# Fitting a minibinder to Maf

Look first at the methionine that begins our target's chain. It heads a strand whose backbone offers hydrogen bonds to a partner, next to a patch of greasy side chains. The target is the septum formation inhibitor Maf, from Flavobacteriales.

Target sequence: MLITADTIVWFNNSALGKPKNRNEAVNMIKYLSNNSHEVISSVCISTNKTQTIINESTKVYFEKLSDNDTTYYASNYDVLDRAGSYGIQDYIGYLGISRIDGCYNNVLGFPTSLFCKTINKMKL

Our 66-residue starting binder: RREEYLRLARRIARELGGEVPPDRVGRPPASGLFRRLLAEVEADPDELLILFGGDPDDAVVVAIRR

The predicted pose of the binder on its target:
Amino acid sequence: MLITADTIVWFNNSALGKPKNRNEAVNMIKYLSNNSHEVISSVCISTNKTQTIINESTKVYFEKLSDNDTTYYASNYDVLDRAGSYGIQDYIGYLGISRIDGCYNNVLGFPTSLFCKTINKMKL
Amino acid sequence: RREEYLRLARRIARELGGEVPPDRVGRPPASGLFRRLLAEVEADPDELLILFGGDPDDAVVVAIRR
Repeated sequence: MLITADTIVWFNNSALGKPKNRNEAVNMIKYLSNNSHEVISSVCISTNKTQTIINESTKVYFEKLSDNDTTYYASNYDVLDRAGSYGIQDYIGYLGISRIDGCYNNVLGFPTSLFCKTINKMKL
Repeated sequence: RREEYLRLARRIARELGGEVPPDRVGRPPASGLFRRLLAEVEADPDELLILFGGDPDDAVVVAIRR
């Protein structure tokens, strides 16, 4: 079977994309700072006969981040390849994320628990 | 980001009772990727092909075999 996935950061009724540069990454992290947002993944499971789509949302809570911490993170980490300009497993996750409500791996980019349950139910 | 996707794929493989073969990680071909991957899936019903990264033309492809 062929599996494709797409993950977005949803905040203030819009999807946050990847930053074009590190200054945009700083601004995007400041925007998320002291707020909560959703990480939403859509997984498409394709066979010759069927196509199944599953969705998972995880709510992520940021603490208030200092300008210094935000600038340091965006300058020294690989943020340009990430929707929302952050990775939860990075430095910012240790200091800046107080809570998640949902699957941690969904925030990393794949809803592993829901996916495995779905596959096991399909008997394939 | 490749290492993150490999870590996710290994977790999926453990949960499904399979493994990620070390020689089944690669970049997709530039064109015809979806059709070629679909044909590979047809040839082996126990194989799961996962495209990480959202874009089929710039994805990380990982195979899981049960």

The binder lays a strand alongside target M1 and I3, while its first helix covers target L108, F110 and F115. Each round tries a swap or two on the best design so far, the working design. Every structure and binding change here is computed, with nothing measured in the lab.

## Round 1: I12V

We begin in the binder's first helix, where I12 nestles against target F110, T112, F115 and C116. With I12V in place, the binder is predicted to match the working design, so we keep isoleucine. Valine reaches the same residues, suggesting that a slightly smaller branched side chain suffices.

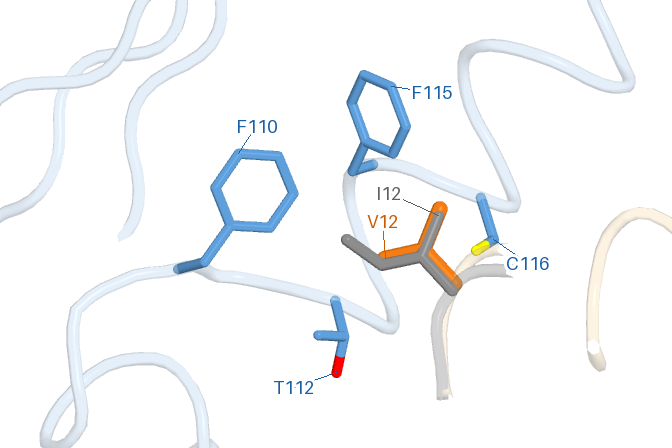
I12V beside target F110, T112, F115 and C116, with the old side chain gray, the new one orange and target residues blue. These views use one predicted model apiece and draw its polar contacts as dashes; the text counts only contacts that most of the models share.

## Round 2: L49F + L51R

On the binder's strand, L49 makes backbone hydrogen bonds with target M1 and I3, while L51 bonds to I3 and rests on T4. The predicted hold is neither tighter nor looser, and neither swap stays. Those contacts survive, R51 adds backbone pairing with target A5, and binder D55 and D58 form salt bridges with target K18. Pairing through the backbone probably leaves some freedom in the side chains.

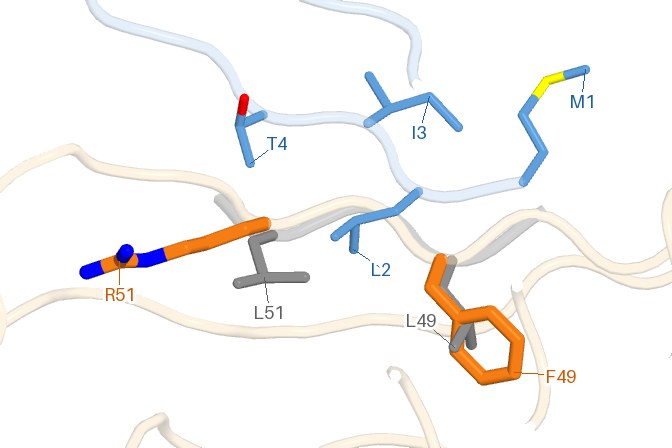
L49F + L51R beside target M1, L2, I3 and T4.

## Round 3: R36D

R36, in the binder's second helix, has no lasting contact with the target. The binder with R36D is predicted to outbind the working design, and we carry it forward. Aspartate makes no lasting contact either, so the interface doesn't explain the gain. The reversed charge may act indirectly.

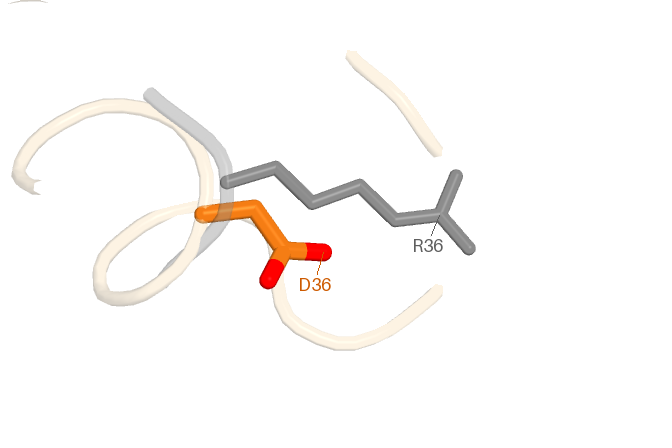
R36D, with no target residue near enough to draw.

## Round 4: E4D + L37Y

In the first helix, binder E4 forms a salt bridge with target R82 and a hydrogen bond with Q89. In the second, L37 leans on target L2. With these swaps, the binder is predicted to underperform the working design, so we drop them. No reliable pose emerges. Aspartate may be too short, or tyrosine too bulky.

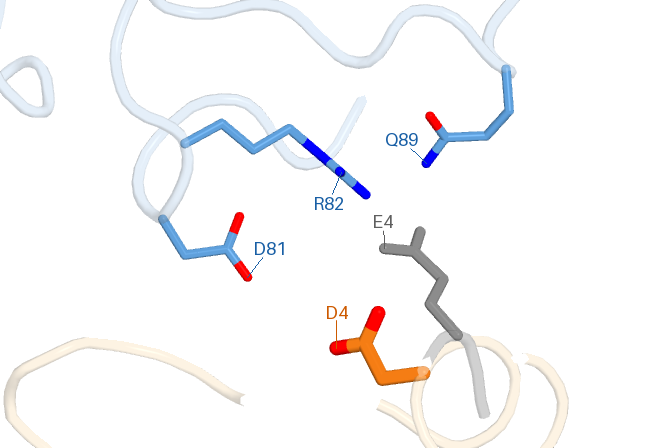
E4D near target D81, R82 and Q89, with the variant laid onto the earlier design's pose.

## Round 5: F34S + L48I

F34, in a binder loop, touches target L2, and the strand's L48 sits against target M1, I3, F115 and I119. The modelled hold gets tighter, and both swaps stay. Yet S34 has no persistent contact, and I48 retains only M1. Elsewhere, binder E42 gains hydrogen bonds to the backbone of target M1 and N48, and binder D58 bridges to target K18. Perhaps the binder settles differently, though we can't credit either swap alone.

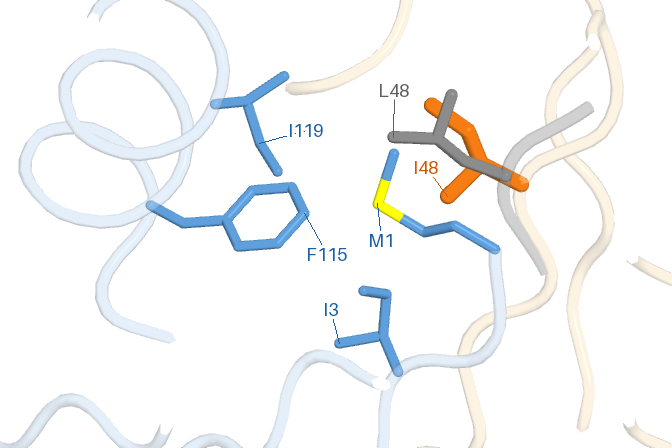
L48I beside target M1, I3, F115 and I119.

## Round 6: R11Q + G53E

At this point, R11 in the binder's first helix only grazes target N105, and G53, just past the strand, brushes target A5. The binder with this pair is predicted to outbind the working design, and takes its place.

Q11 hydrogen bonds to target N105. E53 pairs with the backbone of target A5 and forms a salt bridge with K18, despite lying near the negative D6. Binder G54 gains a backbone hydrogen bond to D6, while binder L16 leaves target C116. The longer pairing and added charge match plausibly help, but Q11 may contribute too.

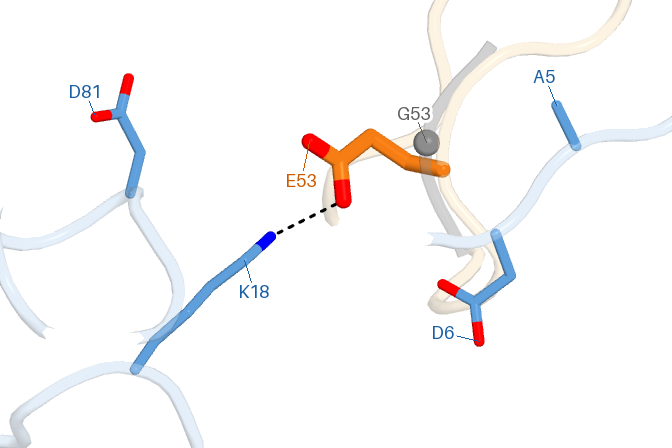
G53E among target A5, D6, K18 and D81.

## Round 7: L49Y + D55S

Binder L49 pairs with target M1 and I3 and now also rests on L2. D55, in the loop after the strand, has no regular partner. With these swaps, the binder is expected to fall short of the working design, and we discard them. Y49 keeps the pairing but loses L2, and S55 finds no partner. Backbone bonds from binder L51, E53 and G54 to target A5 and D6 vanish, which may explain the decline.

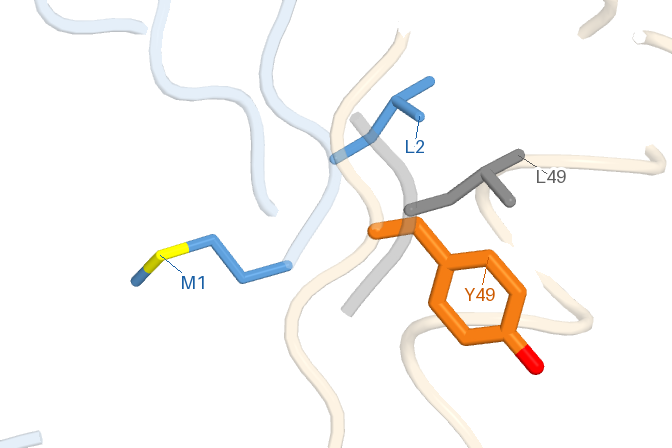
L49Y beside target M1 and L2.

## Round 8: E47H + I50L

Both positions lie on the binder's strand, where E47 bonds to the backbone of target M1 and I50 presses on target I3. The predicted hold is far looser, so both swaps go. There is no trustworthy pose to inspect. Leucine generally suits strands less well than isoleucine, but losing the glutamate could matter as much.

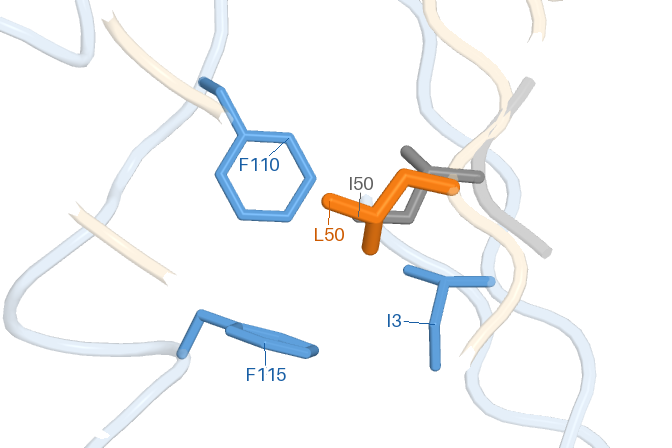
I50L near target I3, F110 and F115.

## Round 9: D55S

Now we take D55S alone, replacing that loop aspartate with no regular target partner. This binder is predicted to underperform the working design by a wide margin, and we keep aspartate. Serine just skims target D81, while binder G54 loses its bond to target D6 and binder D58 its bridge to K18. D55 may therefore shape the loop for its neighbours. The swap could also account for round 7's decline.

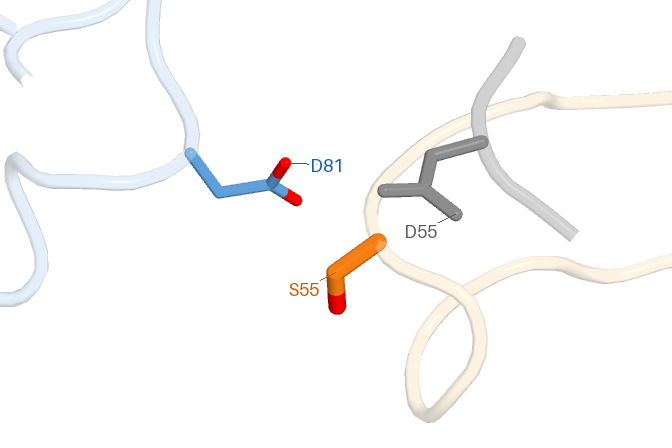
D55S near target D81, with the old binder laid onto the new pose.

## Round 10: L8M + E53K

Binder L8, in the first helix, lies against target N105 and L108, while E53 pairs with target A5 and bridges to K18. With these swaps, the binder is predicted to do far worse, and we reject them. Binder M8 reaches further, adding target F110 and T112, but K53 hardly meets A5. The loop's links to target D6 and K18 disappear. A lysine facing a lysine is the likely trouble, though methionine isn't cleared.

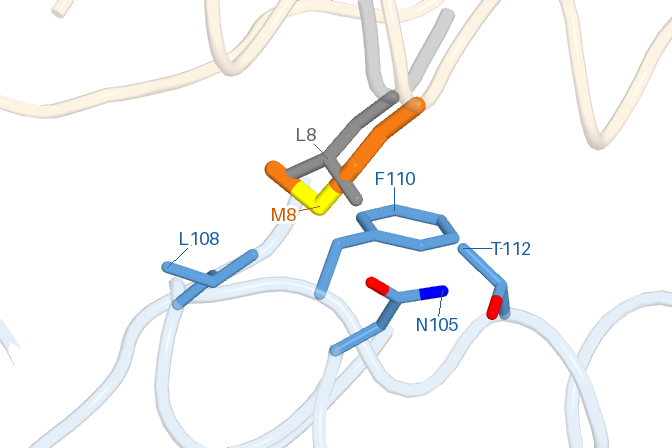
L8M beside target N105, L108, F110 and T112.

## Round 11: L51M

Back on the strand, binder L51 pairs with target I3 and A5 and rests on T4. The computed hold is essentially unchanged, so leucine stays. Methionine preserves all of this, and binder R1 picks up a backbone bond to target D81. As with arginine earlier, the backbone seems to do most of the work.

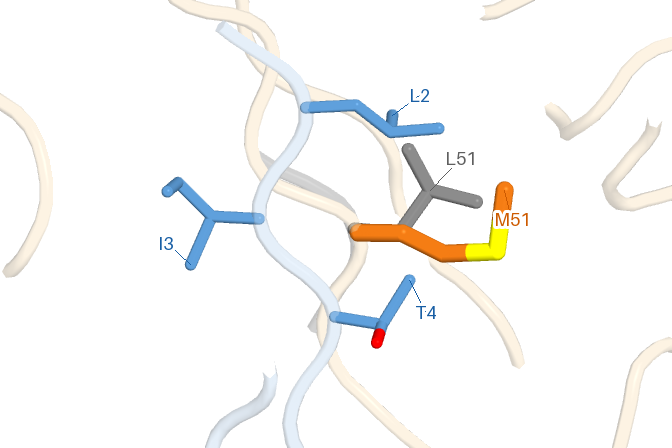
L51M beside target L2, I3 and T4.

## Round 12: Y5V + I50M

Y5, in the binder's first helix, lightly touches target L108, and the strand's I50 sits on target I3. The binder with this pair is predicted to trail the working design badly, and we set it aside. No dependable pose is found. Position 50 may need isoleucine's shape, although shrinking Y5 could also disturb the fold.

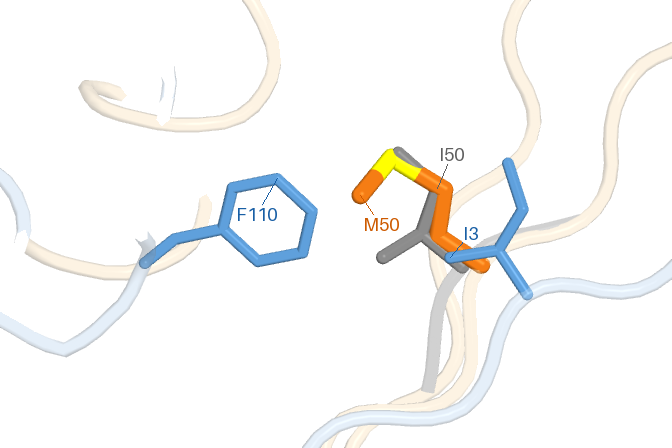
I50M near target I3 and F110.

## Round 13: I48S + L49N

Binder I48 lies on target M1 and I3, while L49 pairs with their backbone and touches L2. With both swapped, the binder is predicted to fall far below the working design, so neither stays. The pose is too uncertain to read. Small polar side chains probably leave this greasy stretch poorly covered and weaken the binder's strand.

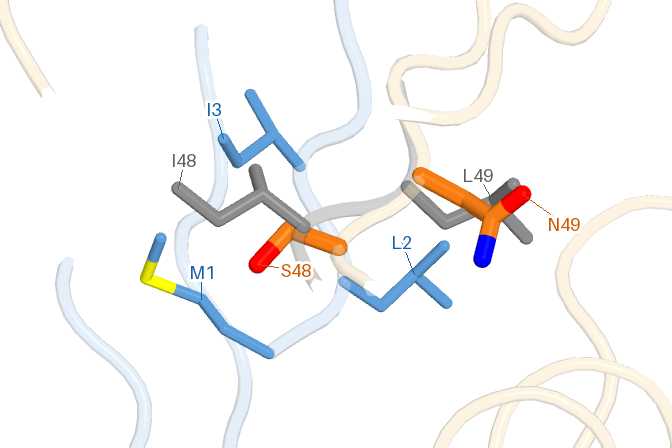
I48S + L49N near target M1, L2 and I3.

## Round 14: G54A

In the binder's loop, G54 makes a backbone hydrogen bond to target D6. The predicted hold stays about the same, and we retain glycine. Alanine keeps the bond and also nudges against D6, so there appears to be room for a methyl group, with no evident benefit.

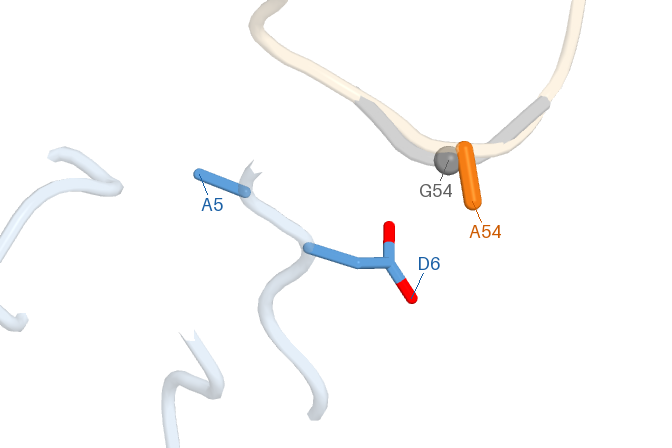
G54A beside target A5 and D6.

## Round 15: E4R + E47W

We return to binder E4, partner of target R82 and Q89, and binder E47, bonded to the backbone of target M1. This variant is predicted to bind far less well than the working design, and we drop it. W47 keeps the backbone bond. R4 loses both partners, contacts target L108 instead, and puts positive charge near R82. Repulsion is a plausible cause, though tryptophan may share the blame.

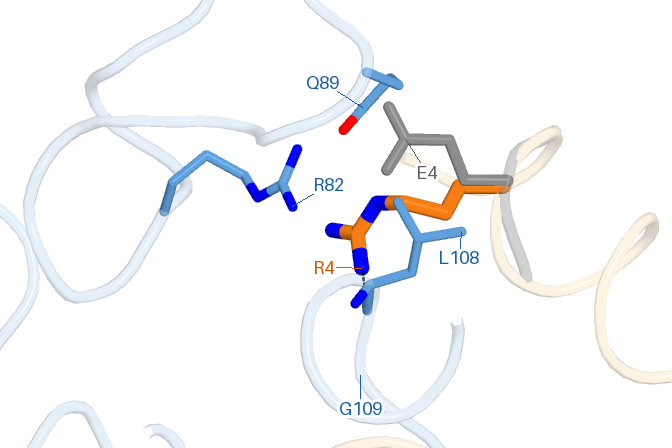
E4R among target R82, Q89, L108 and G109.

## Round 16: Q11L + R66Q

Binder Q11 hydrogen bonds to target N105, and R66, at the binder's tail, bonds to the backbone of target L124. With these swaps, the binder is predicted to underperform heavily, and the working design stands. Neither new residue holds a contact. Leucine's side chain cannot hydrogen bond, and glutamine may lack arginine's reach, so either loss could be responsible.

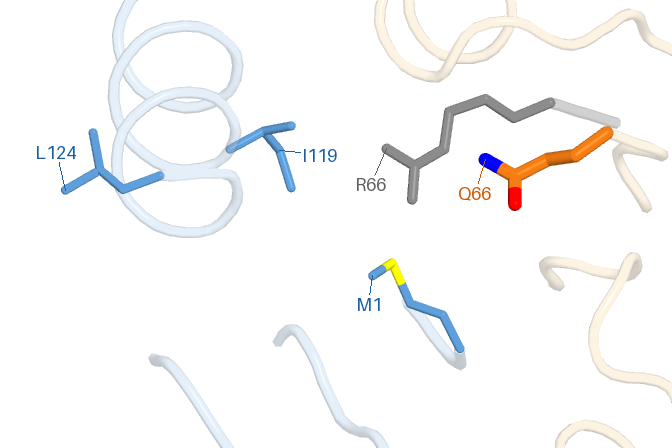
R66Q near target M1, I119 and L124.

## What this target wants

Our best design comes from round 6 and carries R11Q + F34S + R36D + L48I + G53E. It is predicted to bind far better than the start, with a confidently modelled interface.

Final sequence: RREEYLRLARQIARELGGEVPPDRVGRPPASGLSRDLLAEVEADPDEILILFEGDPDDAVVVAIRR

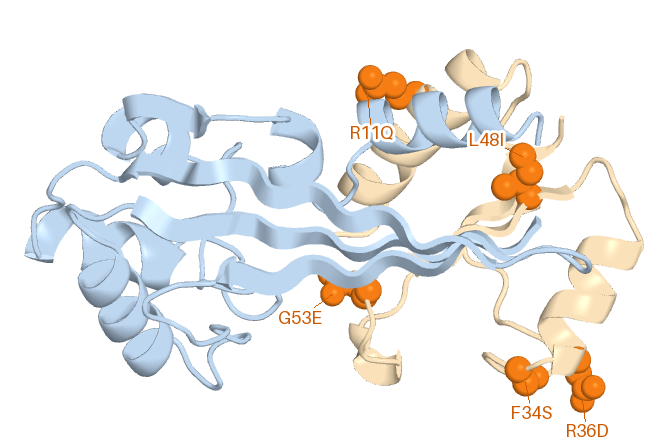
The final complex, target pale blue and binder pale orange, with side chains that differ from the start as orange spheres.

The predictions favor a binder strand that pairs with target M1, I3 and A5. They favor hydrophobic side chains at binder positions 48 to 50, with isoleucine at 48 and 50, while 51 is more forgiving. In the first helix, L8 and a branched hydrophobic residue at 12 cover the patch around target L108, F110 and F115.

Around that core, they favor an acidic loop, with binder E53 and D58 meeting target K18 and D55 apparently supporting them. They also favor binder E4 opposite target R82, a hydrogen-bonding Q11 opposite target N105, and R66 reaching target L124.

The clearest thing to avoid is D55S. Positive charge at binder 4 or 53, small polar residues at 48 and 49, and replacing E47 or I50 also look risky, though those were tried only in pairs. And as R36D and D55S show, a residue can shift predicted binding without a steady contact of its own.